# Side-chain swaps in a minibinder against a Vid27 domain protein

The target was a vacuolar import/degradation Vid27 C-terminal domain-containing protein from Rotaria, possibly a single domain of it. Its site consisted mainly of β-strands, with adjoining loops.

Target sequence: MNIRFKQPTHTYPVNAISIDDNGDYIGSCCQEGKVKTSGLFSKNDDQLTTFPRPIRAVCLDPNFTKTKMFVTGDTSLILNERGTFGRHKTTTLFELNGGLIHTLRWKDTLIAFANEKGVGVYDLRARRLVGFEETDGQKELPRGVYPSQISWNDPTTLAIACAKTIKIISISTETSNEHQSPAPKKHLNTG

The starting design was a 63-residue minibinder whose first strand paired with a target strand, with further contacts from two helices and their loops.

Starting sequence: MFKVLTFTQDNAGSSPDDRKAFVKEIKERAKENGITLSNDDDDDLDELTDSPQDIALYFAHSS

Predicted starting complex, target first:
Amino acid sequence: MNIRFKQPTHTYPVNAISIDDNGDYIGSCCQEGKVKTSGLFSKNDDQLTTFPRPIRAVCLDPNFTKTKMFVTGDTSLILNERGTFGRHKTTTLFELNGGLIHTLRWKDTLIAFANEKGVGVYDLRARRLVGFEETDGQKELPRGVYPSQISWNDPTTLAIACAKTIKIISISTETSNEHQSPAPKKHLNTG
Amino acid sequence: MFKVLTFTQDNAGSSPDDRKAFVKEIKERAKENGITLSNDDDDDLDELTDSPQDIALYFAHSS
Repeated sequence: MNIRFKQPTHTYPVNAISIDDNGDYIGSCCQEGKVKTSGLFSKNDDQLTTFPRPIRAVCLDPNFTKTKMFVTGDTSLILNERGTFGRHKTTTLFELNGGLIHTLRWKDTLIAFANEKGVGVYDLRARRLVGFEETDGQKELPRGVYPSQISWNDPTTLAIACAKTIKIISISTETSNEHQSPAPKKHLNTG
Repeated sequence: MFKVLTFTQDNAGSSPDDRKAFVKEIKERAKENGITLSNDDDDDLDELTDSPQDIALYFAHSS
């Protein structure tokens, strides 16, 4: 196994890594709040972003080669983009009230995330949370929280491991063609 | 919209045939509920362990 990294800039343990779909780039994050993206086979695409707090999870856009976008997580989902003239831009997508995000998985426009309470999916196109499946309460054990494994099966389907269970989550997104007049009704004034 | 199906592993007898049956049950029940799970390598079922994490990874689809 030969992994060719630049010299690491992290002086603390790395909390997570992510590799884009092409296998050309790696992202990493650490307890110091440093998040680095590096070309695995290219010298010119390294980037370091420093956050004021620890970063526990990172995922690269599957198409990072073109977009240079990635998402980081602590208690919030944070979108990282390359701005004009090489400037780095961050956007808080969604702030959670109850947990550290420890896992992120990106597929197309959807970000799957896991925290201590369960697994959610955020839609980057619609800029909203699609749903959240609570997994913690199923165990009722004194220390019954186990790490969740999250895997995208296809752009609309997740497989999730939670303790002894497998959950299959199917995600549907709205399109203009599904917009029938009844759904966004104008509410009748009632007599 | 989130549609969620939940499958619980029994701990009884963890033979390769039991693991294959569980995975096939997941696929079939998902299909009955309008969810098609794809996997390129049915032959890799023999490498599965009883670990739920490995089963979730079996359904991972990467190129």

All structures and binding effects here were computed, and would need experiments to confirm them. Each variant was made from the running best and compared with it. Residues numbered up to 63 belong to the binder, and those above 100 to the target.

## Variant 1: Asp18→Ala, Ser38→Ala, Pro52→Ala, Phe59→Leu

Before these swaps, Pro52 rested against the target's Ala163 and Lys164, and Phe59 against Ala159. Ser38 and Phe59 made backbone hydrogen bonds to Asn153, while Asp18 had no lasting contact.

Predicted affinity increased, and this variant became the running best. Ala52 met Lys164 and Ile166, Ala38 kept its bond, and Leu59 only grazed Asn153. Thr8 gained a hydrogen bond to Thr165, although Ala56 lost contacts. Replacing proline may have let the second helix settle against Ile166, but no swap was isolated.

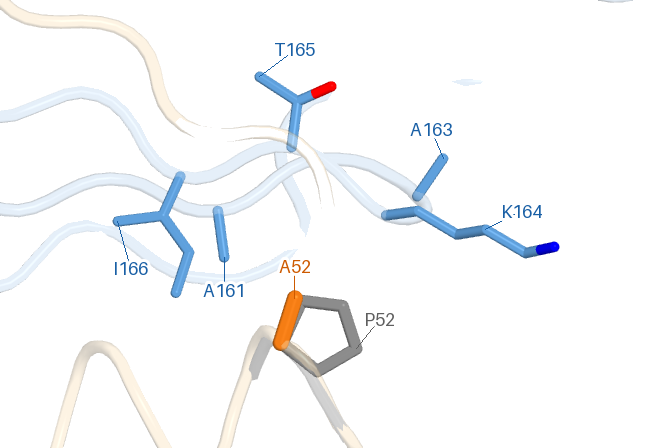
Pro52→Ala near target Ala163, Lys164 and Ile166, with the old side chain gray, the new one orange and target residues blue. Here and below, any dashes link polar atoms that lie close in one sampled model; the text follows the consensus of the predictions, so the two can differ.

## Variant 2: Met1→Arg, Ile26→Asn, Ala52→Leu

Met1 had backbone bonds with Val130 and Ser172. Ile26 covered Ile166 and Ile168, and Ala52 touched Lys164 and Ile166.

The variant greatly underperformed in silico and could not be placed reliably on the target. Polar asparagine probably made a poor partner for the target's isoleucines, though the other swaps may have contributed.

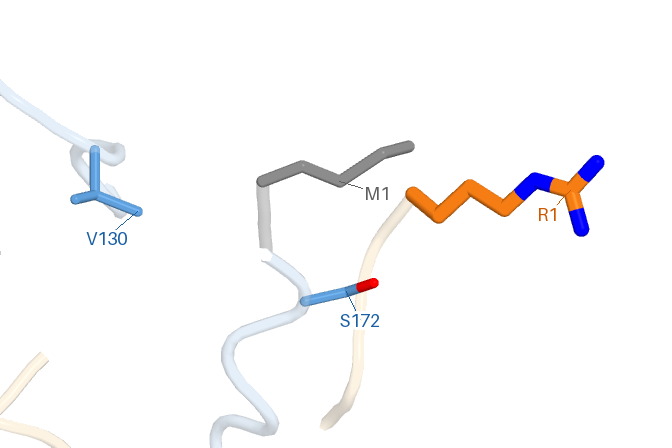
Met1→Arg laid onto the earlier pose, beside target Val130 and Ser172.

## Variant 3: Ala12→Val, Ala30→Ser, Leu57→Phe

Neither alanine consistently touched the target, and Leu57 only brushed Gln149 and Ser151.

This combination was superior by the score and was carried forward as the running best. Phe57 lay against Gln149, Ser30 grazed Ile168, and Val12 remained free. Phe7 also gained contact with Ile168, and Ala56 with Gln149. A flat ring may suit the glutamine's amide, although the gain belonged to the swaps jointly.

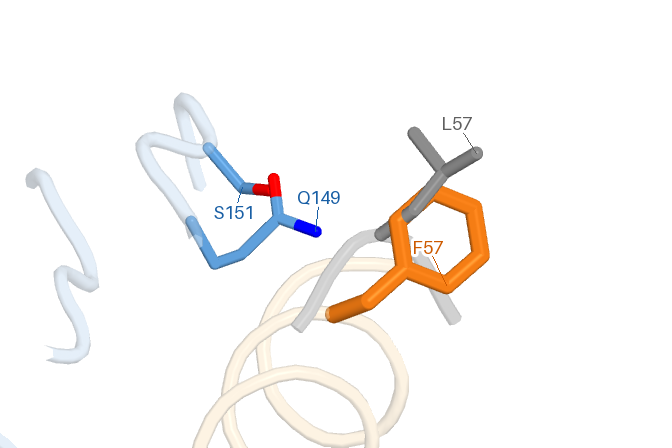
Leu57→Phe with target Gln149 and Ser151.

## Variant 4: Phe2→Met, Gln9→Ser, Asp17→Glu

Phe2 occupied a largely hydrophobic patch formed by Val121, Val130, Gly131, Phe132, Glu133, Ile169 and Ile171. Gln9 shared a backbone bond with Lys164, and Asp17 had no stable partner.

Predicted affinity decreased sharply. Met2 missed Phe132, Glu133 and Ile171, whereas Ser9 kept the bond and Glu17 stayed unengaged. Incomplete coverage of the patch was therefore the likeliest cause.

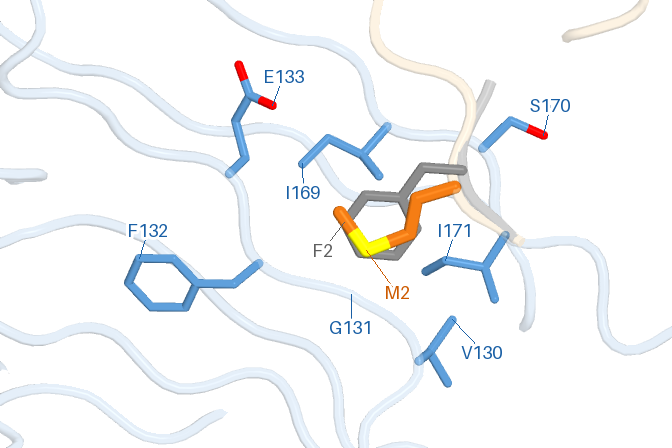
Phe2→Met with target Val130, Phe132, Ile169 and Ile171.

## Variant 5: Thr36→Leu, Leu37→Tyr, Gln53→His, Ala60→Asn

Thr36 made a backbone bond to Asn153, and Leu37 touched Ile168. Gln53 met Ser148 and Gln149, and Ala60 met Ser151 and Asn153.

The result was far inferior by the score. Leu36 scarcely reached Asn153, and the other new residues lost steady contact. The binder shifted, bringing Leu48 onto the target and Ala52 off it. The larger side chains may not have fitted the original arrangement.

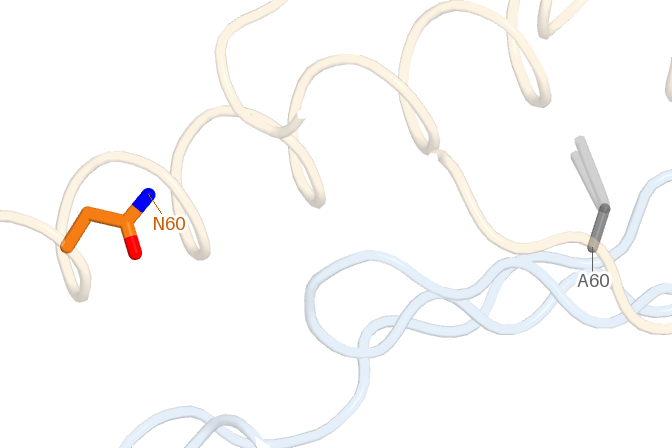
Ala60→Asn, with the old binder laid onto the new pose and no target residue near enough to draw.

## Variant 6: Gln9→Asp, Asn11→Glu, Gln53→Ile, Ile55→Tyr

Gln9 and Asn11 were hydrogen-bonded to Lys164, Gln53 touched Ser148 and Gln149, and Ile55 leaned on Ile166.

These swaps were expected to reduce affinity greatly. Asp9 kept its backbone bond, but Glu11 and Ile53 disengaged. In a shifted pose, Tyr55 met Tyr146 instead of Ile166, and Leu37 left Ile168. The new contacts apparently did not make up for the lost packing.

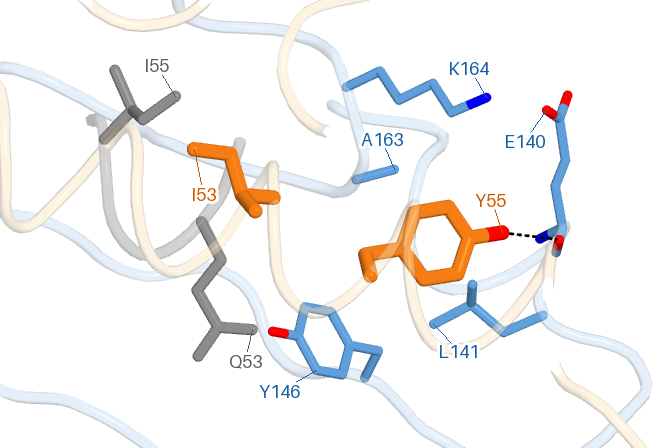
Ile55→Tyr and Gln53→Ile near target Tyr146, Ala163 and Lys164, with the old binder laid onto the new pose.

## Variant 7: Phe2→Met, Gln9→Ser, Phe57→Glu

Phe2 filled the hydrophobic patch, Gln9 bonded to Lys164, and Phe57 covered Gln149.

The variant underperformed in silico by a wide margin. Met2 again covered less of the patch, Ser9 retained its bond, and Glu57 only skimmed Gln149. Losing both rings plausibly left less surface buried.

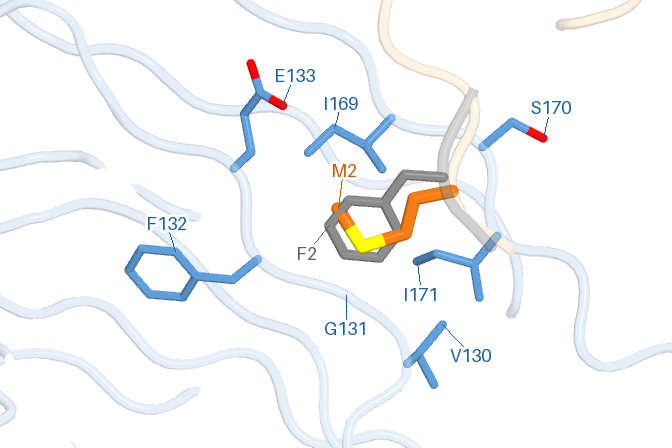
Phe2→Met beside target Gly131, Phe132, Glu133 and Ile169.

## Variant 8: Phe2→Leu, Gln9→Val, Phe22→Ser, Leu37→Glu

Besides Phe2 in its patch and Gln9 at Lys164, these swaps replaced Phe22 on Ile166 and Leu37 on Ile168.

Predicted affinity fell steeply, and no dependable binding arrangement emerged. Serine and charged glutamate were probably poor covers for the isoleucines, perhaps compounding the loss of Phe2.

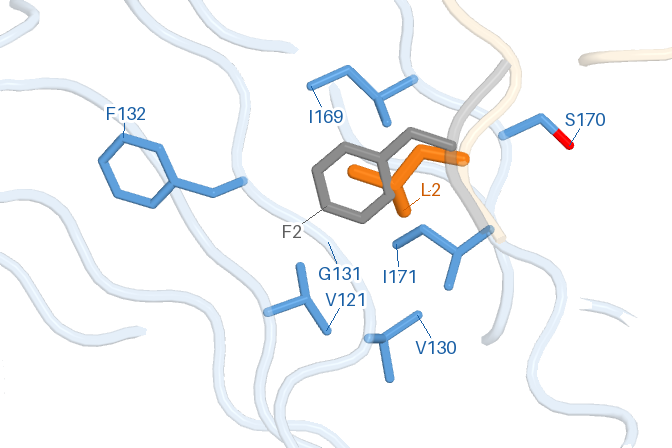
Phe2→Leu laid onto the earlier pose, near target Val121, Phe132 and Ile169.

## Variant 9: Phe2→Val, Phe7→Tyr, Ala38→Leu, Gln53→Leu

Phe2 sat in its patch, while Phe7 paired with the Ile166 backbone and touched Ile168. Ala38 bonded to Asn153, and Gln53 met Ser148 and Gln149.

By the score, this variant was greatly inferior. Its placement was too uncertain for contacts to explain why, though valine was probably too short to span the patch.

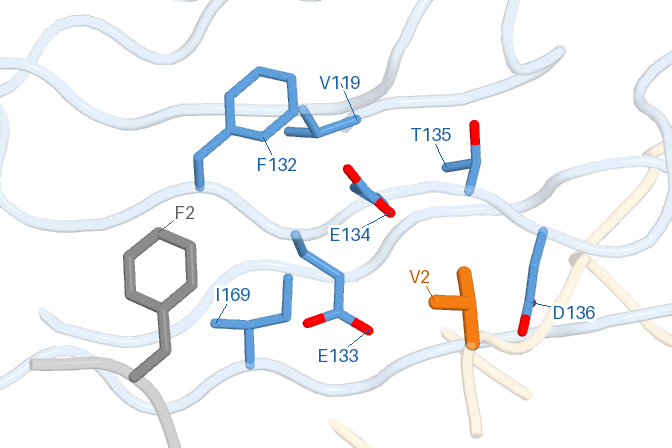
Phe2→Val laid onto the earlier pose, near target Val119, Phe132 and Ile169.

## Variant 10: Met1→Leu, Phe2→Trp, Gln9→Trp, Leu59→Asp

Met1 and Gln9 made backbone bonds with Ser172 and Lys164, respectively. Phe2 covered the patch, and Leu59 lightly touched Asn153.

A large decrease in predicted affinity followed. Both bonds survived and Trp2 reached most of the patch, but Asp59 now grazed Leu141 and Pro142. The binder had shifted, losing the bond between Thr8 and Thr165. Added bulk or the new charge may have displaced it.

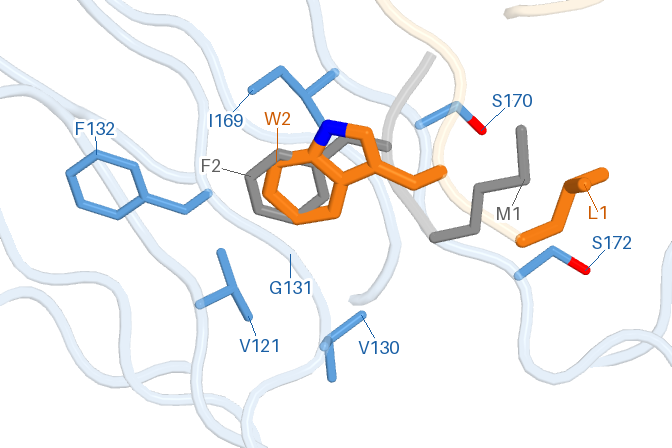
Phe2→Trp and Met1→Leu with target Val130, Phe132, Ile169 and Ser172.

## Variant 11: Asn11→Lys, Gln53→Ala, Phe57→Glu

Asn11 bonded to Lys164. Gln53 and Phe57 both contacted Gln149, with Gln53 also reaching Ser148.

The variant strongly underperformed the running best in silico. None of the new residues held a steady contact, and Ile55 left Ile166 as Asp44 and Leu48 met the target. This suggested that the second helix had lost its seating around Gln149.

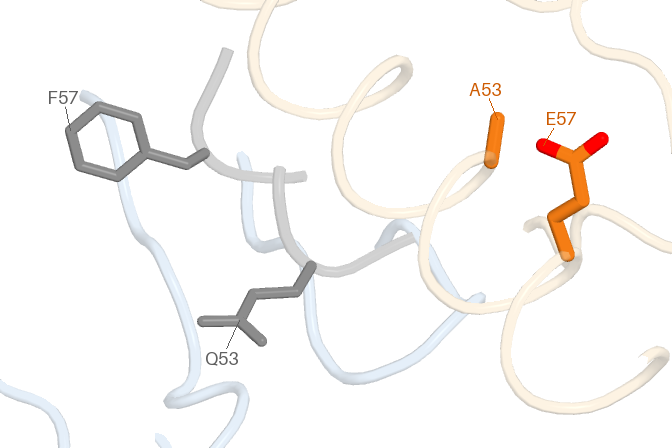
Gln53→Ala and Phe57→Glu, with the old binder laid onto the new pose and no target residue within drawing range.

## Variant 12: Phe2→Val, Lys3→Thr, Ala60→Leu

Phe2 spanned the patch, Lys3 paired with the Ser170 backbone, and Ala60 touched Ser151 and Asn153.

Together the swaps were expected to reduce affinity substantially. Thr3 preserved the pairing and Leu60 added Ala159, but Val2 made only glancing contacts, and Ala56 and Phe57 left Gln149. An underfilled patch was a likely cause, possibly alongside a disturbed helix.

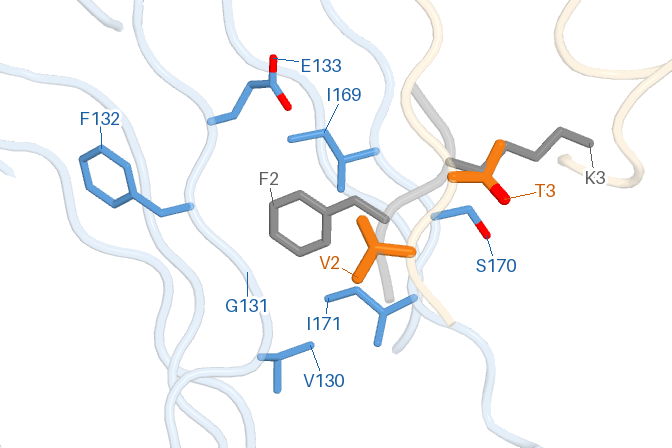
Phe2→Val and Lys3→Thr with target Val130, Ile169, Ser170 and Ile171.

## Variant 13: Phe22→Ile, Ile35→Val, Gln53→Thr

Phe22 lay on Ile166, and Ile35 against Thr157, Ile168 and Ser170. Gln53 touched Ser148 and Gln149.

Predicted affinity decreased greatly, leaving the binder's position uncertain. Each replacement was smaller, so several modest packing losses may have added up.

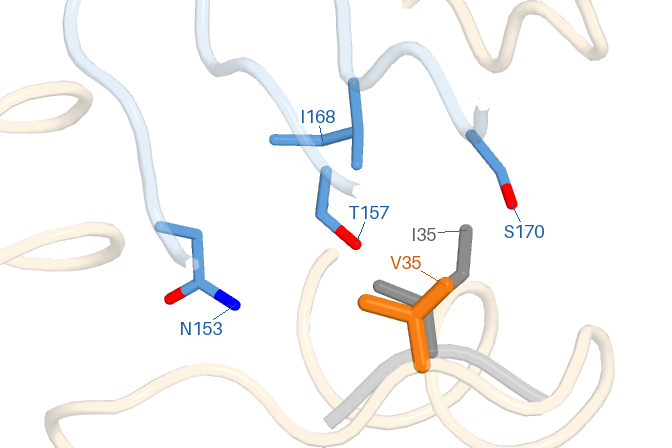
Ile35→Val with target Asn153, Thr157, Ile168 and Ser170.

## Variant 14: Met1→Gly, Asn11→Lys, Ala60→Val, His61→Thr

Met1 bonded to Ser172 and Asn11 to Lys164. Ala60 met Ser151 and Asn153, while His61 brushed Ser151.

Predicted affinity was essentially unchanged, and variant 3 remained the running best. Gly1 kept the backbone bond, which needs no side chain, and Val60 still touched Asn153. Lys11 and Thr61 had no lasting partners, and Ala56 and Phe57 left Gln149. The lost contacts thus appeared dispensable in this combination.

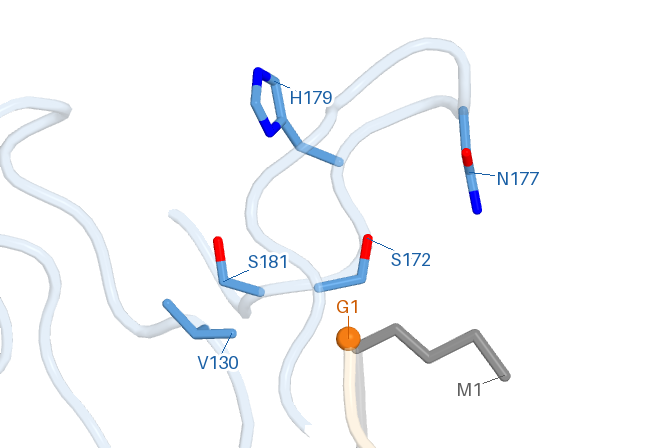
Met1→Gly with target Val130, Ser172 and His179.

## Variant 15: Phe2→Ile, Leu5→Val, Ile35→Arg, Ala60→Glu

Phe2 occupied the patch, and Leu5 paired with the Ile168 backbone. Ile35 touched Thr157, Ile168 and Ser170, and Ala60 touched Ser151 and Asn153.

The variant proved far inferior by the score and gave no trustworthy model of the complex. Removing the ring while placing a charge beside Ile168 may have undermined both hydrophobic regions.

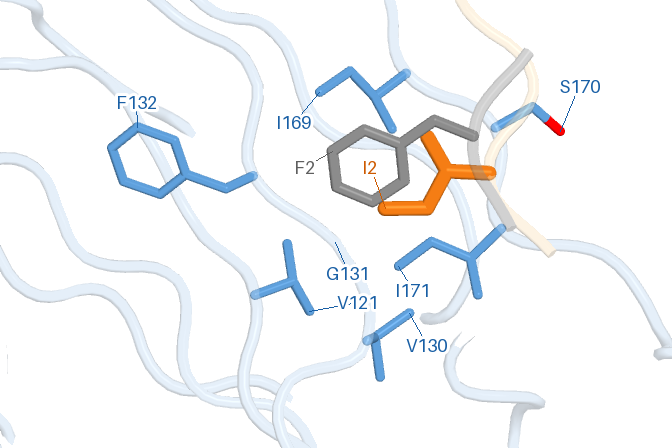
Phe2→Ile laid onto the earlier pose, near target Val121, Phe132 and Ile171.

## Variant 16: Phe2→Val, Phe7→Trp, Leu37→Pro, Leu59→Ala

Phe2 filled the patch, Phe7 bonded to Ile166, and both Phe7 and Leu37 touched Ile168. Leu59 grazed Asn153.

In silico, the variant underperformed heavily, and its position could not be established. The short valine, bulky tryptophan or backbone-restricting proline could each have contributed.

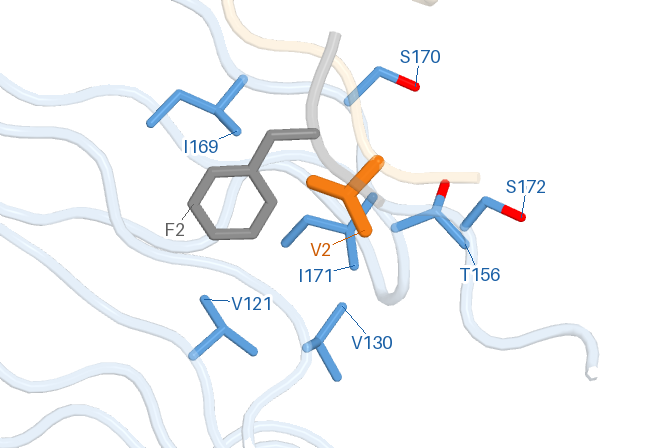
Phe2→Val laid onto the earlier pose, near target Val121, Val130 and Ile171.

## The resulting design and the target's preferences

The overall best was variant 3, carrying Ala12→Val, Asp18→Ala, Ala30→Ser, Ser38→Ala, Pro52→Ala, Leu57→Phe and Phe59→Leu. It far outperformed the starting design in silico, and its interface was predicted with confidence.

Final sequence: MFKVLTFTQDNVGSSPDARKAFVKEIKERSKENGITLANDDDDDLDELTDSAQDIAFYLAHSS

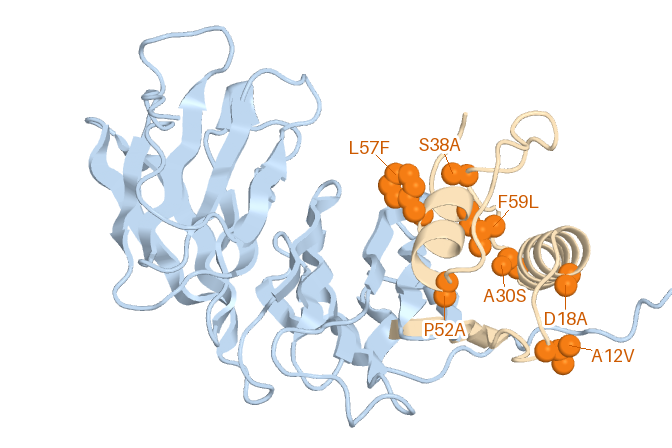
The whole final complex, with the target pale blue, the binder pale orange and side chains differing from the start as orange spheres.

The predictions favored a binder whose residues 1, 3, 5, 7 and 9 paired through the backbone with the target from Ser172 to Lys164, supported by hydrogen bonds from Thr6 and Thr8. They favored phenylalanine at position 2 for the patch around Phe132 and Ile169. Every variant with an aliphatic residue or tryptophan there had much lower predicted affinity, although each carried other swaps. The same held for replacements of Gln9, even when its backbone bond survived.

Around the target's Ile166 and Ile168, the predictions favored hydrophobic cover from Phe7, Phe22, Ile26, Ile35, Leu37, Ala52 and Ile55. On the polar surface from Ser148 to Asn153, they favored Gln53, aromatic Phe57 and a small residue at position 60. Positions 1, 11 and 61 appeared more tolerant. On the evidence of these combined swaps, the changes to avoid were replacing Phe2 or Gln53, shrinking Phe22 and Ile35, introducing glutamate at position 57, and putting polar or charged side chains into the hydrophobic cover.